Mutating a minibinder against the nucleoid-associated protein ER308_07785

Target, the bacterial nucleoid-associated protein ER308_07785: MDPQMMRQAQEMQAKLEQAQQQIAAADVSGSAGGGMVTVTLNGTGSEARAVEISPDVVDPEDVEMLQDLVVAAVNEALRAANEYEQDQLGGLAGELGLPPGMV

Starting binder, 63 residues: MDVIREIVDELIESGFSPRFARLVYHYMRILLARAGPEDREEIIEFARRLVERLIERRRRRRR

Modelled complex:
Amino acid sequence: MDPQMMRQAQEMQAKLEQAQQQIAAADVSGSAGGGMVTVTLNGTGSEARAVEISPDVVDPEDVEMLQDLVVAAVNEALRAANEYEQDQLGGLAGELGLPPGMV
Amino acid sequence: MDVIREIVDELIESGFSPRFARLVYHYMRILLARAGPEDREEIIEFARRLVERLIERRRRRRR
């Protein structure tokens, strides 16, 4: 390969590796019930990091409400992670000379 | 046969997002278009090494 082209490819390899590491290390959260349940995932949505549940929604006679809130919080966290990754990779696509929407 | 697609598909099989894999794929296709046919094998090897590094670094974090 042309030496200038090889240099550009190696710089881009470093940016790809850095972006993936940063996205995977980031925390992204989703909540339900006005904050009564909060789920935190990493930026790729591949790892759950934390669940916070307010004691106010812990009722042994109404477990279904808690289950619904957890599902809602997980789904909000997944949506937030997808949006976060899309924003990060869209920025990197711009640096590569690609339209952000291509990804 | 699209060898770049096959190499990049290993990212998806290893748990990387399809969005990230598509970004890598399109970048490698741009390099192929710029380099011409005599450099094709070198670019394919670069793509293979890049994907291997990405997968290896992900595995280290999980362990």

The site spans the target's N-terminal helix, with nonpolar Ala9, Met12 and Leu16 beside polar Gln13, Glu17 and Gln20, and its C-terminal region, where Asn82, Glu85 and Gln86 lead into a hydrophobic stretch from Leu89 to Val103. The binder's helix 2 reaches both regions, while helix 3 follows the N-terminal one. All structures and binding outcomes here are computational estimates, and none has been measured. Each step is compared with the reference, the best design so far, which is initially the starting binder.

The first step, F20R with Y27W, scores far below the reference. In the starting binder, helix 2 sets Phe20 against the target's Leu16, Gln20 and Leu89, and Tyr27 against its Met12 and Leu96. The variant cannot be placed reliably, so its contacts are unknown. A charge among leucines and an oversized ring are both plausible problems.

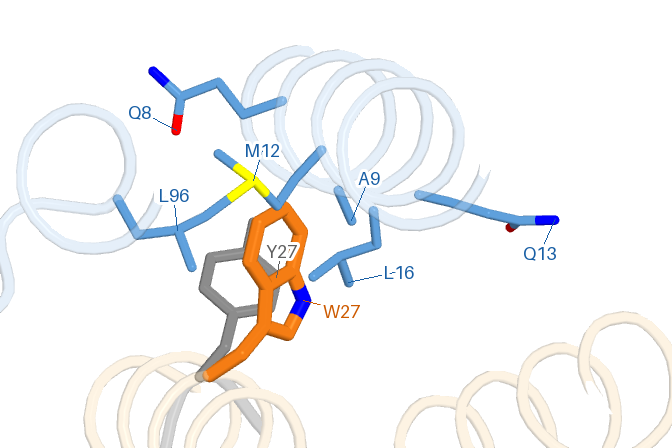
Y27W, laid onto the earlier design's pose near target Met12, Leu16 and Leu96, with the old side chain gray, the new one orange and target residues blue. In every panel, a dashed line is a polar contact in that particular model; a bond that most other predictions lack is treated as absent in the text.

S17A with L23F also ranks far lower. The binder's loop residue Ser17 hydrogen-bonds to target Glu85, which alanine's side chain cannot do. Leu23, in helix 2, sits among the target's Leu16, Leu92, Ala93, Leu96 and Val103, where a rigid ring may not fit. Again there is no dependable model to check this against.

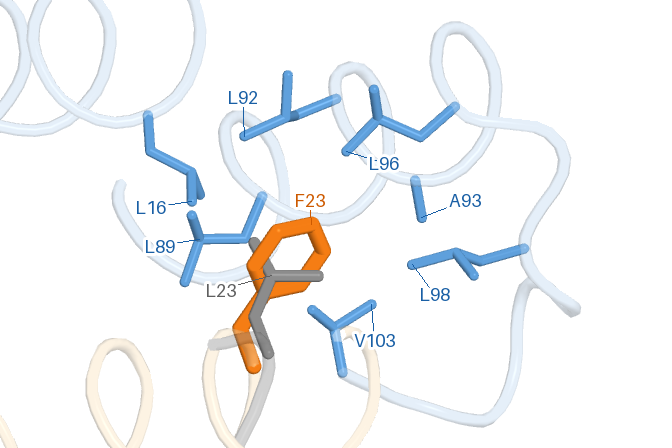
L23F among target Leu16, Leu92, Ala93, Leu96 and Val103.

L23V with F46M scores above the reference and replaces it. Val23 only grazes the hydrophobic cluster that leucine packed into. In helix 3, Phe46 lay against target Ala9 and Gln13, whereas Met46 packs against Met6 and Ala9 and hydrogen-bonds to Gln13 through its own backbone. A flexible chain may follow the target's helix better than a ring, though neither mutation is tested alone.

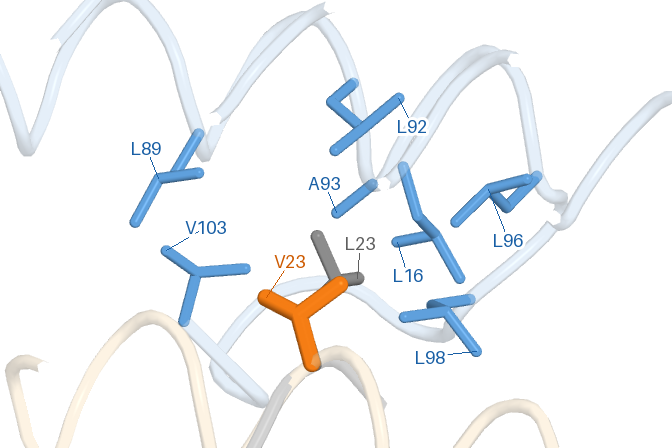
L23V with target Leu16, Leu92, Leu96, Leu98 and Val103.

Predicted affinity is much lower with R19F and L50Y. Arg19, in the binder's helix 2, makes a salt bridge with target Glu85 and a hydrogen bond to Asn82. Phenylalanine packs against the target's Gln86, Leu89 and Met102 but supplies neither polar interaction. Tyr50, in helix 3, adds hydrogen bonds to the target backbone at Gln13 and Glu17, so the losses at position 19 look the likelier cause.

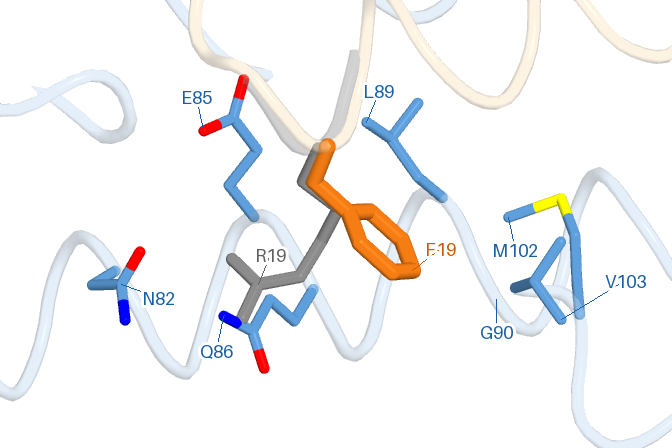
R19F near target Asn82, Glu85, Gln86, Leu89 and Met102.

Y27F with L50H is predicted to be beneficial, and this design becomes the reference. Without the hydroxyl, the binder's ring at 27 keeps target Met12, Leu16 and Leu96 and adds Ala9 and Gln13. His50 keeps leucine's contacts with target Gln13 and Glu17 and also reaches Leu16. Phenylalanine plausibly suits the mostly nonpolar patch and histidine its polar edge, but they share the credit.

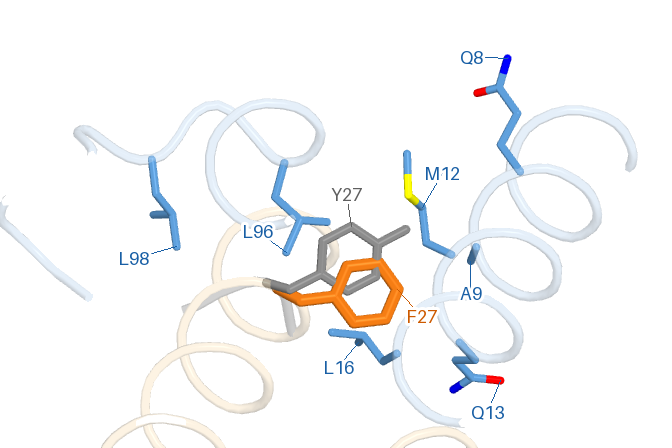
Y27F with target Ala9, Met12, Gln13, Leu16 and Leu96.

The next step, S17A with D39N, ranks lower. Ala17 loses the hydrogen bond to target Glu85 and hardly reaches that residue. Asn39, in helix 3, rests against target Met1 just as aspartate did. The missing serine hydroxyl is the more visible explanation.

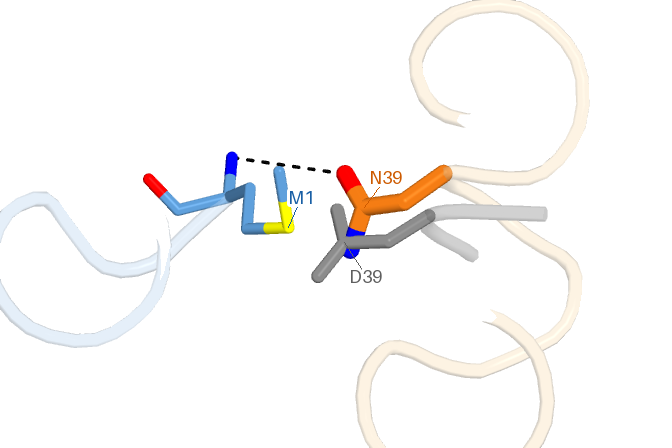
D39N beside target Met1.

R19Q with L31M scores below the reference. Gln19 hydrogen-bonds to target Asn82 and to the backbone of Asn82 and Gln86, but gives up the Glu85 salt bridge and the packing against Leu89 and Val103. Met31, in helix 2, adds target Met5 to leucine's Ala9 contact, while the binder's Glu42 and Met46 lose touch with target Met6. Neutral hydrogen bonds seem a poor substitute for what arginine provides.

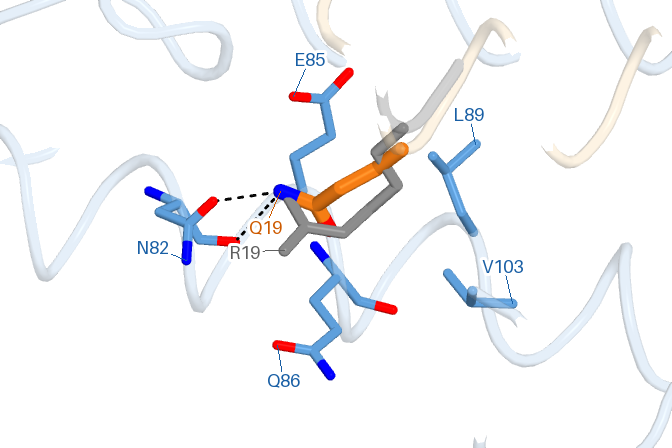
R19Q near target Asn82, Glu85 and Gln86.

M28H with L54E is predicted to be neutral, so the reference stays. In helix 2, His28 turns methionine's packing against target Gln13 into a hydrogen bond. In helix 3, Glu54 still touches target Glu17 but brings a like charge close to it. A gain and a penalty may cancel, or both may be small.

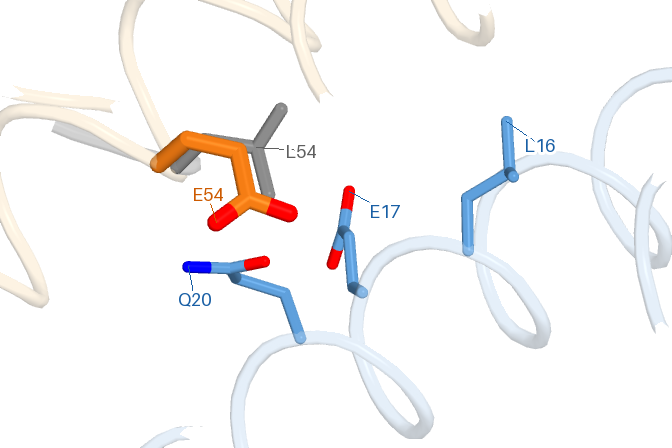
L54E near target Leu16, Glu17 and Gln20.

R19T with R22W ranks far lower. Thr19 touches the target's Gln86, Leu89 and Met102 but has no bond to Asn82 or Glu85. One helical turn along, Trp22 packs against target Pro99 and Met102, a region Arg22 only brushed. The added hydrophobic contact apparently cannot make up for the polar interactions lost.

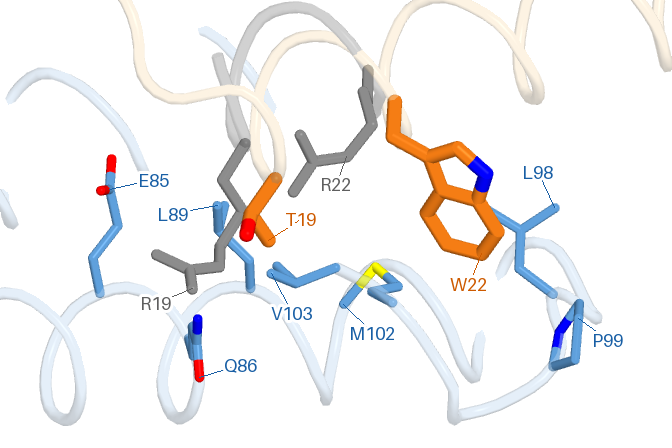
R19T and R22W with target Glu85, Gln86, Leu89, Pro99 and Met102.

With F16V and H26L, predicted affinity is lower. The binder's loop residue Phe16 rests on target Gln20, which the shorter valine scarcely reaches. Leu26, in helix 2, contacts the same target Leu98 and Met102 as histidine, and binder Arg19 stops packing against Glu85. These changes alone do not single out either mutation.

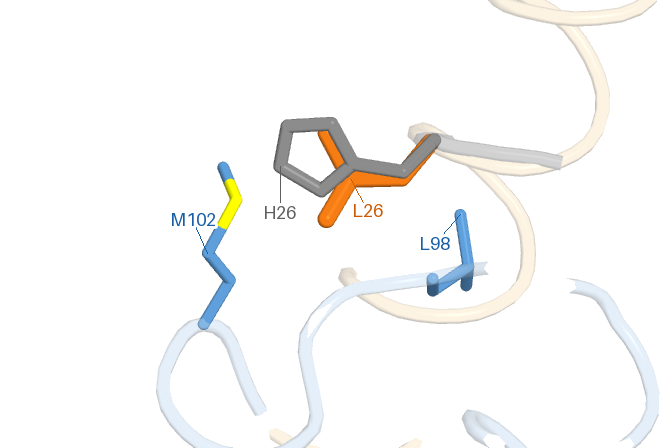
H26L beside target Leu98 and Met102.

R57Q with R63Q scores above the reference and is carried forward. In helix 3, Gln57 replaces arginine's salt bridge to target Glu17 with a hydrogen bond. Position 63, the binder's C-terminus, has no lasting target contact either way. The contacts do not explain the gain. Reduced charge repulsion within the binder's arginine-rich tail is one possibility.

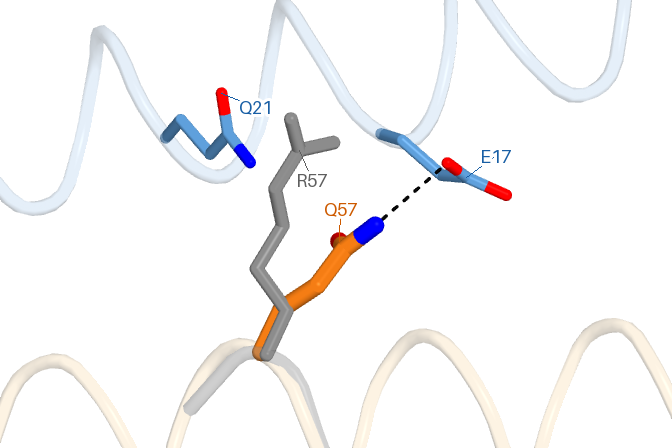
R57Q near target Glu17 and Gln21.

F16V with I30M ranks level with the reference, which is kept. Val16 again has little contact with target Gln20, while Met30, in helix 2, packs against target Leu98, which isoleucine only skimmed. Binder Phe27 loses target Ala9, and Gln57 shifts its hydrogen bond to the Glu17 backbone. Since F16V is tolerated here, H26L may have caused the earlier drop, unless Met30 is compensating.

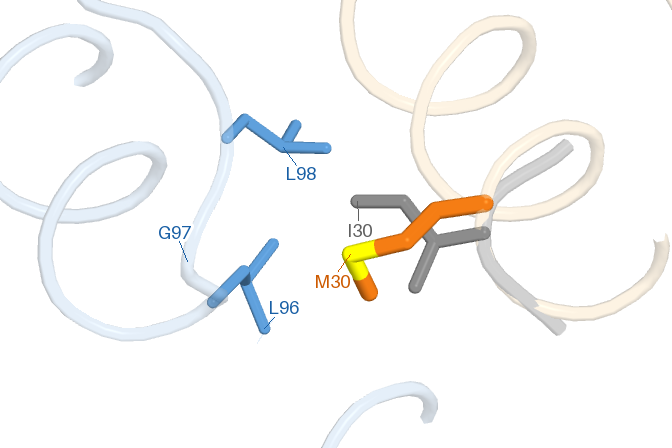
I30M near target Leu96, Gly97 and Leu98.

L31S with R61E is predicted to be strongly deleterious. Little polar Ser31 loses leucine's contact with target Ala9. Late in helix 3, Glu61 packs against target Gln21, where arginine just brushed Ala24, and binder Gln57 loses its hydrogen bond to Glu17. Either the missing hydrophobic contact or the charge reversal near an acidic target helix could be responsible.

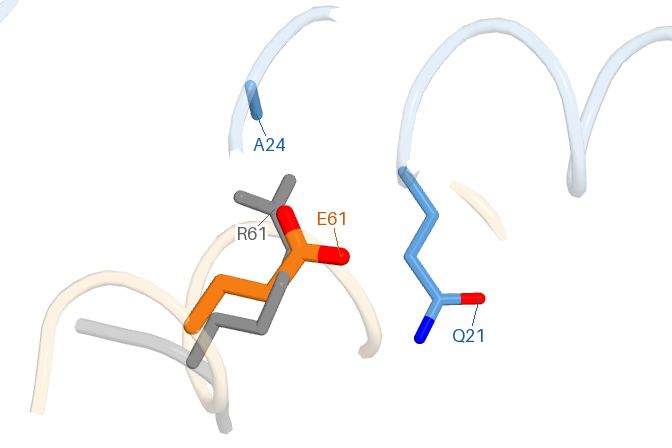
R61E near target Gln21 and Ala24.

E42F with R53Y, both in helix 3, scores below the reference. Phe42 still packs against target Met1 and Met6 but cannot make glutamate's hydrogen bond to the Met1 backbone. Tyr53 hydrogen-bonds to target Glu17, where arginine had a salt bridge plus a hydrogen bond to Gln13. The binder's His50 and Gln57 also lose their Glu17 contacts, suggesting that the rings disturb a polar network.

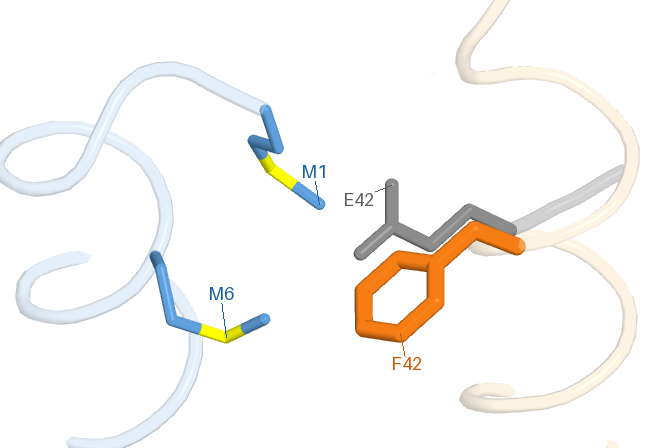
E42F beside target Met1 and Met6.

Predicted affinity is essentially unchanged by D2R with I30M, and neither is kept. Binder position 2 makes no persistent contact with the target, and Met30 again packs against target Leu98. Two neutral results with I30M suggest that this extra contact is worth little.

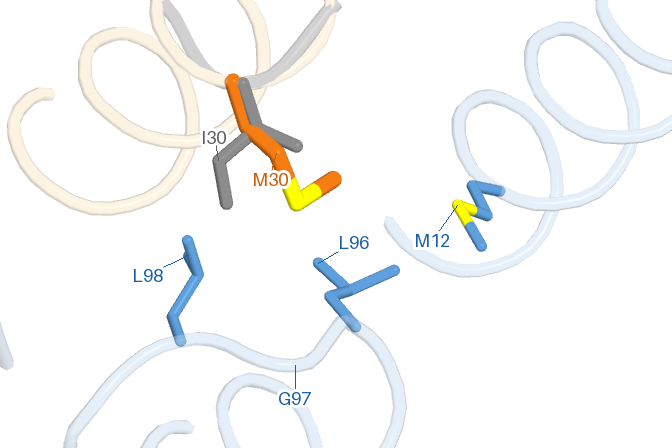
I30M with target Met12, Leu96, Gly97 and Leu98.

R19K with R34S ranks lower. Lys19 keeps the positive charge, the hydrogen bond to target Asn82 and the Gln86 contact, yet loses the Glu85 salt bridge and the packing against Leu89 and Val103. Position 34, in helix 2, only grazes target Met5 before and after. Charge alone therefore seems insufficient at 19, where arginine's long, flat-ended side chain can engage several partners at once.

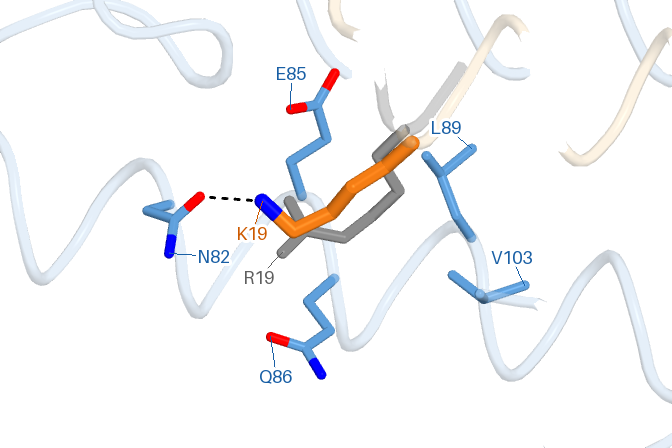
R19K near target Asn82, Glu85, Gln86, Leu89 and Val103.

R19N with R53Q is predicted to be deleterious. Asn19 hydrogen-bonds to target Asn82 and Glu85, but without a salt bridge or packing against Gln86 and Leu89. Gln53 makes no sustained contact, giving up arginine's bonds to target Gln13 and Glu17, and binder His50 loses some of its hold on both. Two salt bridges go together, so the cost cannot be divided between them.

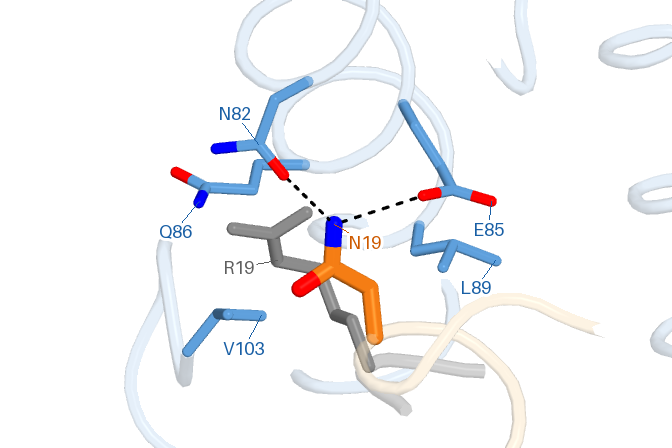
R19N near target Asn82, Glu85 and Val103.

R22E with M46R scores far below the reference. Glu22 loses arginine's faint contact with target Met102. Arg46 keeps target Gln13 but leaves Met6 and Ala9, and the binder's Glu42 and Arg53 lose their hydrogen bonds to the Met1 backbone and Gln13, respectively. A charge at 46 probably suits this nonpolar patch poorly, although the reversal at 22 may contribute.

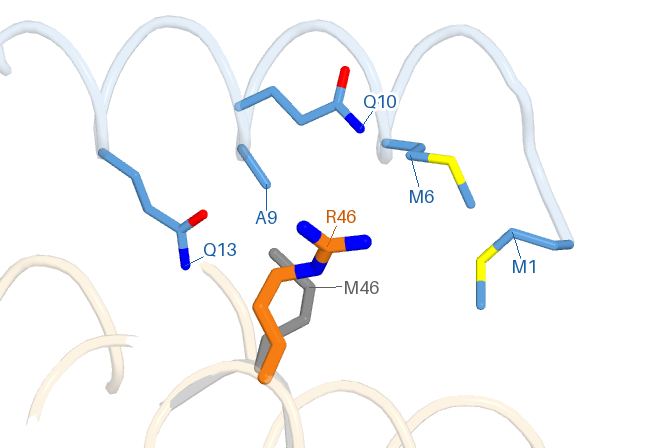
M46R near target Met1, Met6, Ala9 and Gln13.

R19W with F27L ranks far lower, and its placement on the target is too uncertain to read contacts from. Tryptophan cannot reproduce Arg19's salt bridge to target Glu85, and leucine may be too small for the patch from Ala9 to Leu96 that binder Phe27 covers.

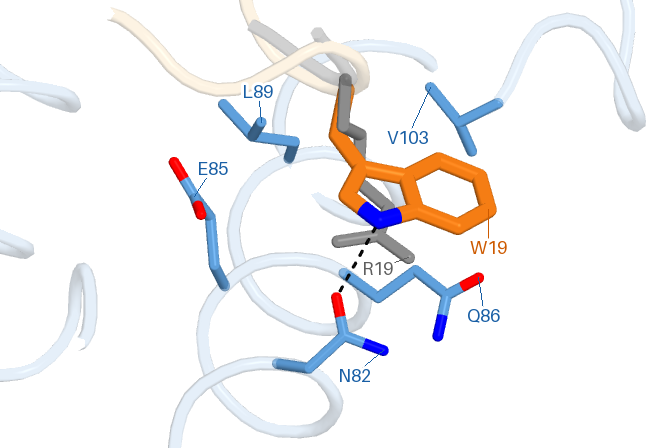
R19W near target Asn82, Glu85, Gln86, Leu89 and Val103.

The best design overall carries L23V, Y27F, F46M, L50H, R57Q and R63Q. It ranks far above the starting binder and has a confidently predicted interface.

Its sequence: MDVIREIVDELIESGFSPRFARVVYHFMRILLARAGPEDREEIIEMARRHVERLIEQRRRRRQ

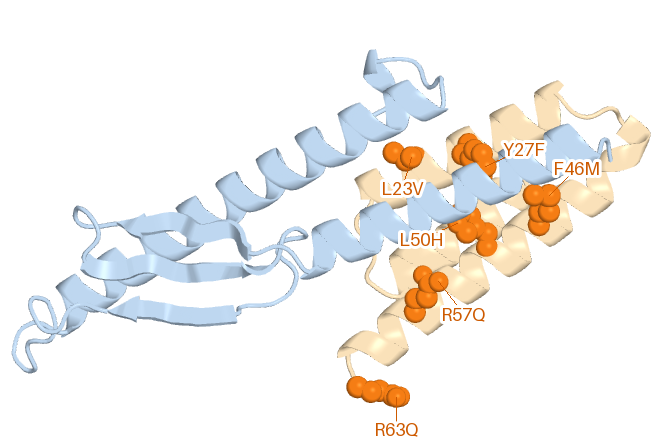
The whole final complex, with the target pale blue, the binder pale orange and side chains that differ from the start as orange spheres.

Because mutations come in pairs, the preferences at single positions are inferences. The predictions most consistently favor arginine at binder position 19, bridging to target Glu85, hydrogen-bonding to Asn82 and lying against Gln86, Leu89 and Val103. Every variant that replaces it ranks lower, even with lysine. Nearby, they favor keeping Ser17's hydroxyl for Glu85.

For the target's hydrophobic surface, the predictions favor well-sized nonpolar side chains on the binder: phenylalanine at 20 and 27 around target Leu16, compact valine at 23, leucine at 31 against Ala9, and flexible methionine at 46 against Met6 and Ala9. Along the polar edge, they favor the binder's His50, Arg53 and Gln57 around target Gln13 and Glu17, and Glu42 at the Met1 backbone.

The changes to avoid, judging by the lower-ranked designs, are charges at binder positions 20 or 46, an aromatic ring at 23, tryptophan or leucine at 27, serine at 31, and trading the polar side chains at 19, 42 or 53 for aromatic bulk.